# Substitutions in a minibinder against pyrroline-5-carboxylate reductase

The target is pyrroline-5-carboxylate reductase from Osteoglossocephalai, possibly a single domain of it: MGHRSVARHPKAGPQEGAVLKALLAPCGLVEEGPEVWIDTHTGLSGSGVAFVYLFAEALAEGAVKMGMPTAVAQRIAAQTILGAGRLLRDSGRHPAQLRSDVCTPGGTTIYGLHALELGGLRAAAMGAVEAATERAREMGRK

The starting design is a 64-residue minibinder: SEKEKRILKEYADFILEIIIEMAENGKEPPKFFKGFLVTIDLTAETFEKLKKIYERLKKRLEKQ

Predicted starting complex, target first:
Amino acid sequence: MGHRSVARHPKAGPQEGAVLKALLAPCGLVEEGPEVWIDTHTGLSGSGVAFVYLFAEALAEGAVKMGMPTAVAQRIAAQTILGAGRLLRDSGRHPAQLRSDVCTPGGTTIYGLHALELGGLRAAAMGAVEAATERAREMGRK
Amino acid sequence: SEKEKRILKEYADFILEIIIEMAENGKEPPKFFKGFLVTIDLTAETFEKLKKIYERLKKRLEKQ
Repeated sequence: MGHRSVARHPKAGPQEGAVLKALLAPCGLVEEGPEVWIDTHTGLSGSGVAFVYLFAEALAEGAVKMGMPTAVAQRIAAQTILGAGRLLRDSGRHPAQLRSDVCTPGGTTIYGLHALELGGLRAAAMGAVEAATERAREMGRK
Repeated sequence: SEKEKRILKEYADFILEIIIEMAENGKEPPKFFKGFLVTIDLTAETFEKLKKIYERLKKRLEKQ
């Protein structure tokens, strides 16, 4: 019950949907979509927050490996994710363009990105969303 | 109207469920309502905003 969507209701009309969006806009994101997306939404947004926490921890540990104190690294990693998230949400630009804008020829960013590619970041992230989605489906069938 | 009251009550109940789930350890807020996918920011600021929204809806239901 607690991890699932509220019990099924008829789809809201256009005016009702606008009210819901207005009520919740200060608190997050409201996106129109069919009920069949519920489990994918759980895997992406419900579980995805934990994936982001794990990534922040890993970034901070990378900085510690390179000599930064843990408390400082954790604060900087959190701030970095916050700023990136704000730009992703607010810019209207494709993530690939935002990423490319940070990459100068031969700079530190492209070297770091290459290491992430060698580590299979894209496959791991896709797999995490898939695994969480499939688990949500298993729980909903019961 | 009675239709409007039912809709407001459904919204209030949904928001209350979000509030309850956020207050409980290890629970995630509900994520789907009436054809909408909902993503709630998991912060103390957002929790306070949700409580204010709920109280406003409650007051509207009591007036009518």

The binder's helices lie against a hydrophobic target helix bearing V19, L20, L23, L24 and C27. Its second strand pairs with the target strand L29–E32 and runs beside another target helix, which carries W37, I38, H41 and S45. All structures and binding effects here are computed, not measured. Substitutions are always in the binder, and each mutant is built on and compared with the best design so far.

Mutant 1. F14M/F32L/T46F is predicted to bind much worse. Binder F32 loses the aromatic ring that rested on target P34, E35 and I38, while a bulky ring replaces T46 beside target C27. F14 only grazed target L24. No reliable complex emerges, so the cause stays open.

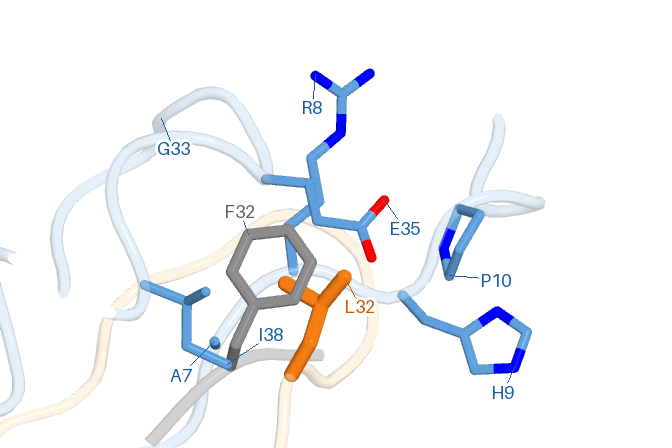
F32L near target G33, E35 and I38, with the old side chain gray, the new one orange and target residues blue. Throughout, dashed lines are the polar contacts of just the one model drawn; the text follows the consensus of the predictions, so the two can differ.

Mutant 2. With E10M/F36R/L50Y, predicted affinity decreases sharply. Binder F36 lay among target G17, L20, K21, V30 and E32, a partly hydrophobic spot that may not tolerate arginine. L50 touched target C27, and E10 had no lasting partner. The binding mode becomes uncertain, leaving this explanation tentative.

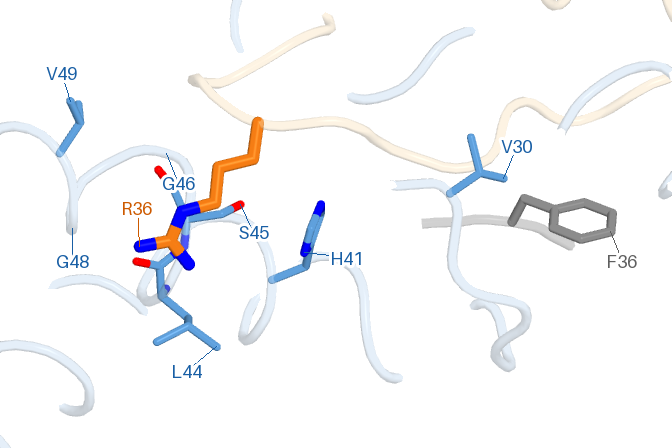
F36R, laid onto the earlier design's pose, with target V30, H41 and S45.

Mutant 3. I15F/F32M/F33Y/I40V gives a large predicted loss. Binder I15 met target L24, F32 covered target P34, E35 and I38, F33 met target L20, and I40 brushed target C27. Reshaping these hydrophobic side chains together may spoil their fit, but there is no dependable model to check.

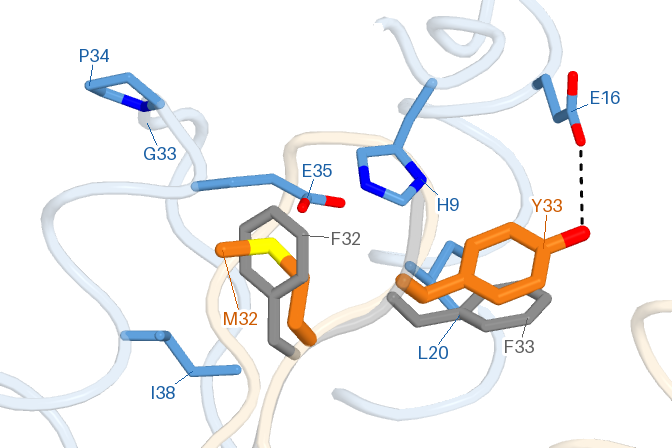
F32M and F33Y with target H9, L20, P34 and I38.

Mutant 4. Predicted binding is greatly reduced by K27Q/K34E/K49F/I53Y, and the binder's placement becomes unclear. Binder K34 and K49 hydrogen-bonded to the backbone of target A12 and P26 respectively, I53 touched target L23, and K27 was free. Reversed charge or added aromatic bulk could be responsible.

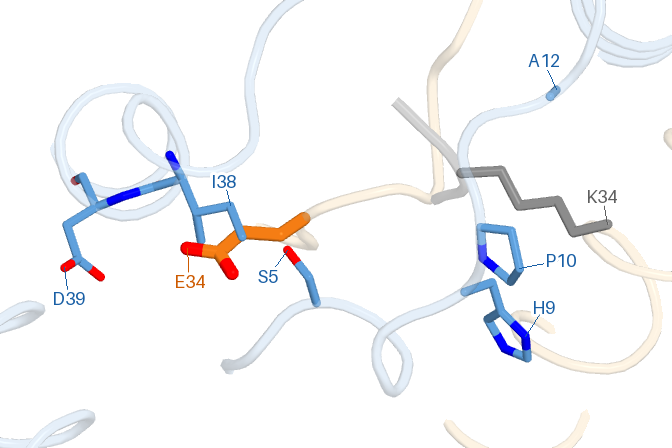
K34E, laid onto the earlier design's pose, with target H9, P10 and A12.

Mutant 5. E10L/F32R/T39M is predicted to bind far more weakly, with no trustworthy complex. Arginine is probably a poor replacement for binder F32 against target P34 and I38. However, methionine also replaces T39, which paired with the backbone of target L29, and is less suited to a strand. E10 had no steady contact.

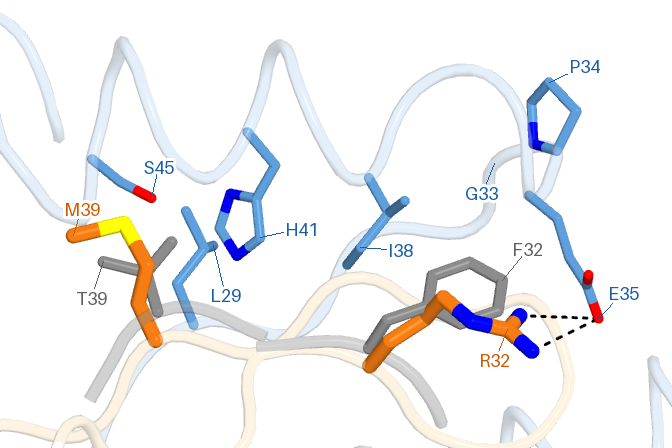
F32R and T39M with target L29, P34, I38 and H41.

Mutant 6. F14W/K34M/K49M brings a steep predicted loss. It enlarges binder F14 near target L24 and removes the charges beside target A12 and P26. Methionine could keep K34's backbone bond, so the old contacts do not readily explain why the complex becomes uncertain.

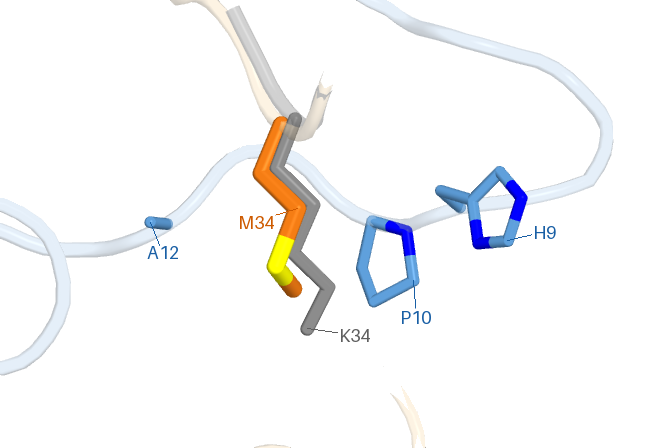
K34M with target H9, P10 and A12.

Mutant 7. Y11R/K27N/E28Y/F32L is predicted to bind worse. Binder Y11 hydrogen-bonded to the backbone of target E16 and lay across V19, L20 and L23, whereas R11 keeps just V19. Binder L32 retains target E35 but gives up P34 and I38. Y28 loses target G46, and position 27 stays unengaged. Thinner packing is a plausible cause.

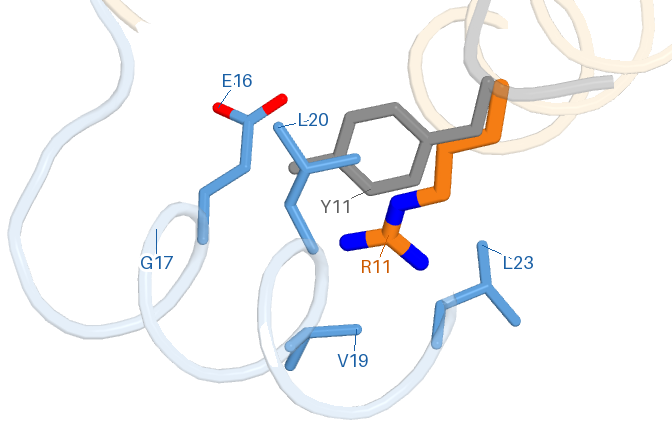
Y11R with target E16, V19, L20 and L23.

Mutant 8. For K3E/F14T/I15L, predicted affinity falls steeply. Binder K3 had no stable contact, while F14 and I15 faced target L24. Shrinking one and reshaping the other may disturb that surface or the binder's fold, though the resulting model is too uncertain to tell.

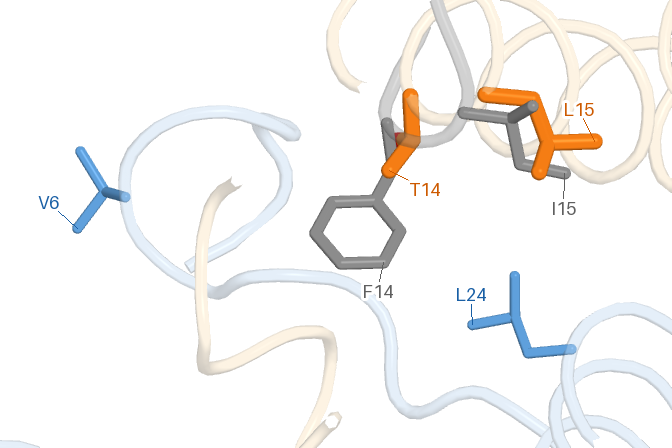
I15L and F14T with target V6 and L24.

Mutant 9. Y11R/P30S/L37F/T39N is predicted to bind better and becomes the best design so far. Binder F37 keeps leucine's backbone bond to target E31 and its contacts with W37 and H41, while the larger ring also reaches G33, P34 and I38. Binder S30 gains a hydrogen bond to target H41, and N39 adds bonds to target H41 and S45. R11 touches target V19 and L23. Since Y11R also appeared in mutant 7, the other substitutions are likelier sources of the gain, although none is isolated.

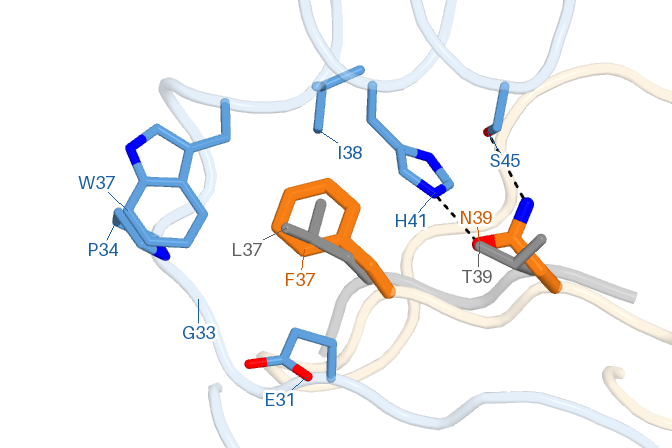
L37F and T39N with target P34, W37, I38, H41 and S45.

Mutant 10. Predicted binding is strongly reduced with E10K/F33Y/I53V. Binder K10 and Y33 both lose contact with target H9, although Y33 keeps L20 and binder V53 still meets target L23. The salt bridge to target E16 passes from binder K34 to R11. Losing hold of the target's H9 loop may outweigh removing the repulsion between binder E10 and target E16.

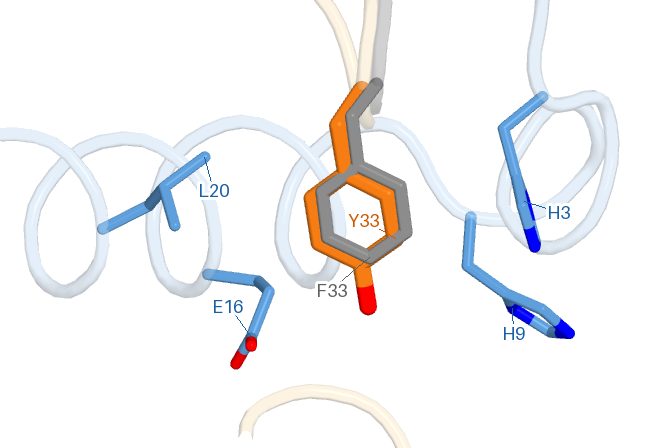
F33Y with target H9, E16 and L20.

Mutant 11. I7L/F32S/N39T is predicted to bind much more weakly. Binder S32 barely reaches target I38, leaving the phenylalanine's patch largely uncovered. Binder T39 preserves asparagine's hydrogen bonds, L7 only skims target E16, and S30 loses its bond to target H41. The missing ring is the leading suspect, consistent with the losses in every earlier mutant that replaced F32.

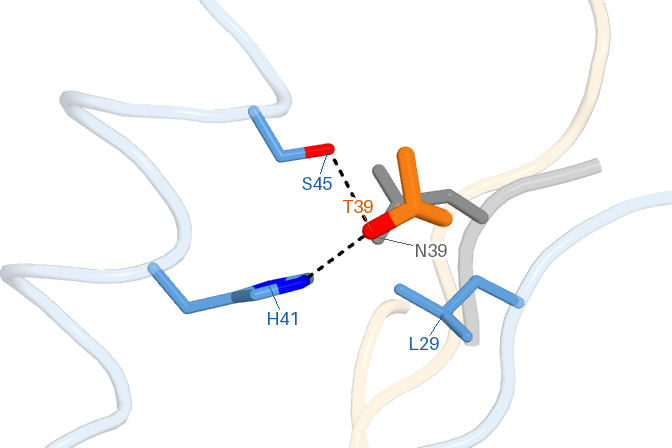
N39T with target L29, H41 and S45.

Mutant 12. K34P/D41F/L50Q causes a large predicted loss and leaves no credible binding mode. Binder K34 formed a salt bridge with target E16 and a backbone bond with A12, and proline has neither a charge nor a backbone NH. Binder D41 and L50 both adjoined target C27, so changes there may also contribute.

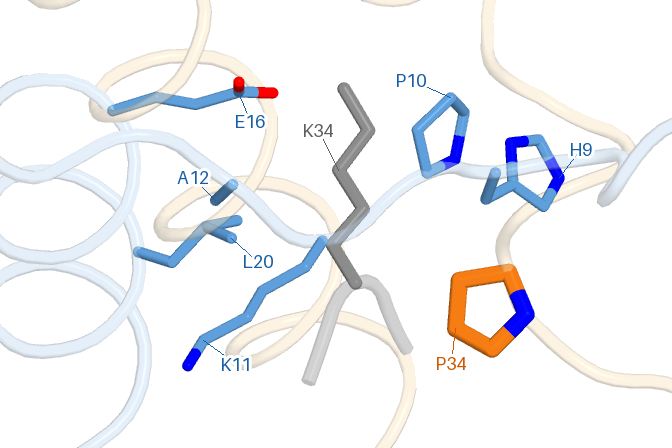
K34P, laid onto the earlier design's pose, with target H9, A12, E16 and L20.

Mutant 13. I15V/F33I/N39T/T46V is predicted to bind far worse. It removes binder F33's ring from target H9 and L20, and T46's hydroxyl from beside target C27. It also shortens I15 at target L24 and alters position 39 near target H41 and S45. Without a reliable structure, these effects cannot be separated.

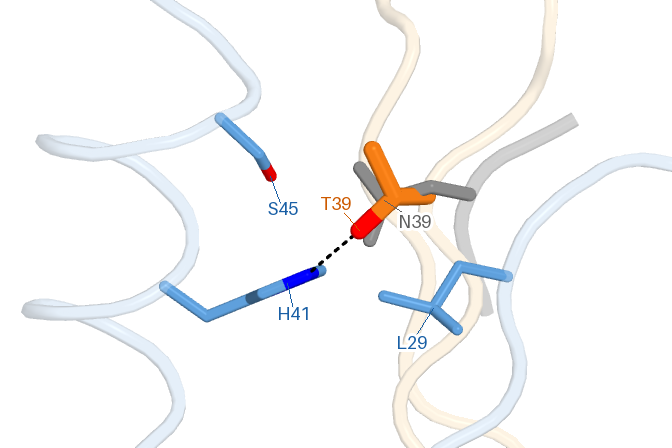
N39T alongside target L29, H41 and S45.

Mutant 14. Predicted affinity increases with I7L/P29N/K31F, and all three substitutions are carried forward. Binder L7 touches target E16 as isoleucine did, F31 remains marginal at target H41, and N29 now brushes target S45, G46 and V49. Binder R11 gains a salt bridge to target E16, while S30 switches its hydrogen bond from target H41 to the backbone of G46. Removing proline may let the loop settle more favorably.

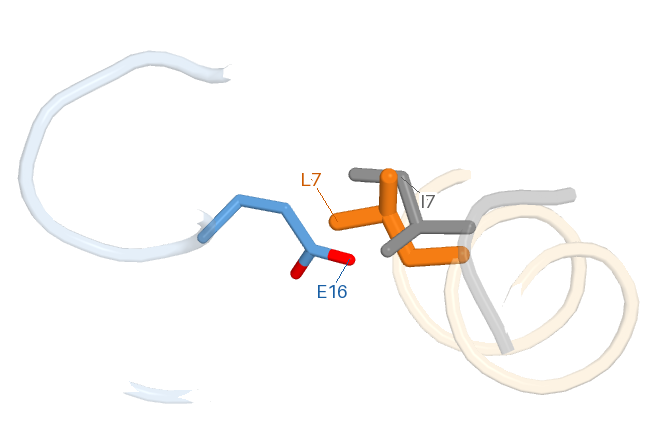
I7L with target E16.

Mutant 15. K5R/K27S/N39T leaves predicted binding essentially unchanged and is not kept. Binder positions 5 and 27 have no steady partners before or after. T39 keeps its bonds to target L29 and H41 but loses the one to S45, which suggests that this bond is dispensable.

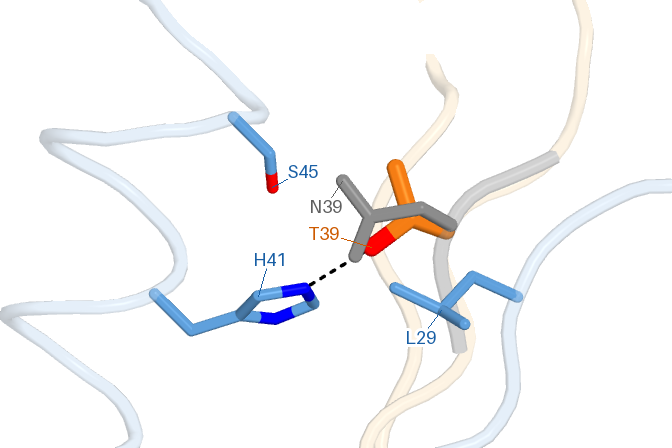
N39T near target L29, H41 and S45.

Mutant 16. I15V/N39T/T46S gives a predicted gain and is kept. Binder S46 still touches target C27 and now hydrogen-bonds to its backbone, while binder K49 gains packing against target P26 and C27. V15 eases away from target L23 and L24, and T39 again drops target S45. The small polar serine is a plausible contributor. Mutant 13 shared I15V/N39T but carried F33I/T46V on an earlier background, so the comparison does not isolate it.

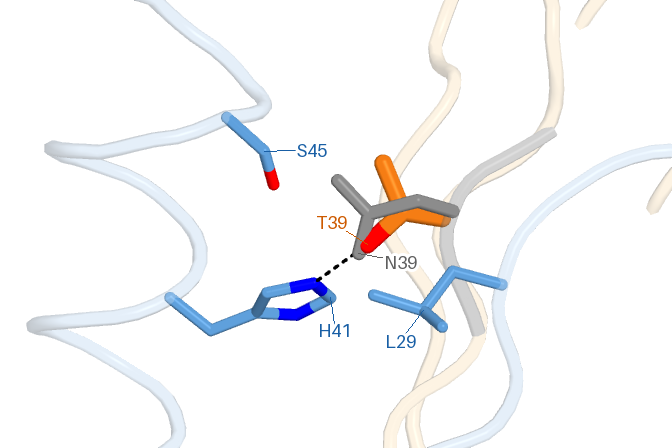
N39T shown with target L29, H41 and S45.

Mutant 16 is the best design overall. It carries I7L/Y11R/I15V/P29N/P30S/K31F/L37F/T46S, with position 39 back to threonine. Its interface is modelled with confidence, and it is predicted to bind far better than the start.

Its sequence is: SEKEKRLLKERADFVLEIIIEMAENGKENSFFFKGFFVTIDLTAESFEKLKKIYERLKKRLEKQ

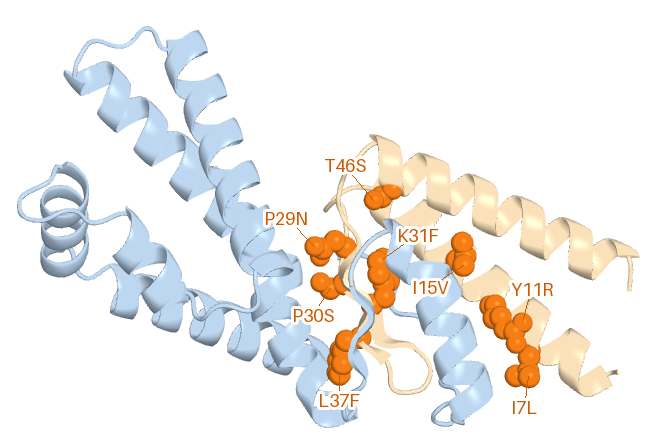
The whole final complex, with the target pale blue, the binder pale orange and side chains that differ from the start as orange spheres.

For this target, the predictions favor a backbone-paired strand surrounded by aromatic side chains. Binder F37 and T39 pair with target E31 and L29, and binder D41 continues the pairing at target C27. Binder F32 and F37 cover the target's P34 and I38 patch, F33 meets target H9 and L20, and F36 lies against target K21 and V30. Hydrophobic binder residues L50, I53 and L57 cover target C27 and L23.

Around that core, the predictions favor positive binder residues R11 and K34 near target E16, and small hydrogen-bonding side chains at binder positions 29, 30, 39 and 46, facing target H41, S45, G46 and C27. Either threonine or asparagine serves at 39. They discourage replacing binder F32, F33, F36 or K34, or putting hydrophobic residues at 46 or 49. Because every mutant combined substitutions, these preferences remain inferences, and the one for F36 rests on a single mutant.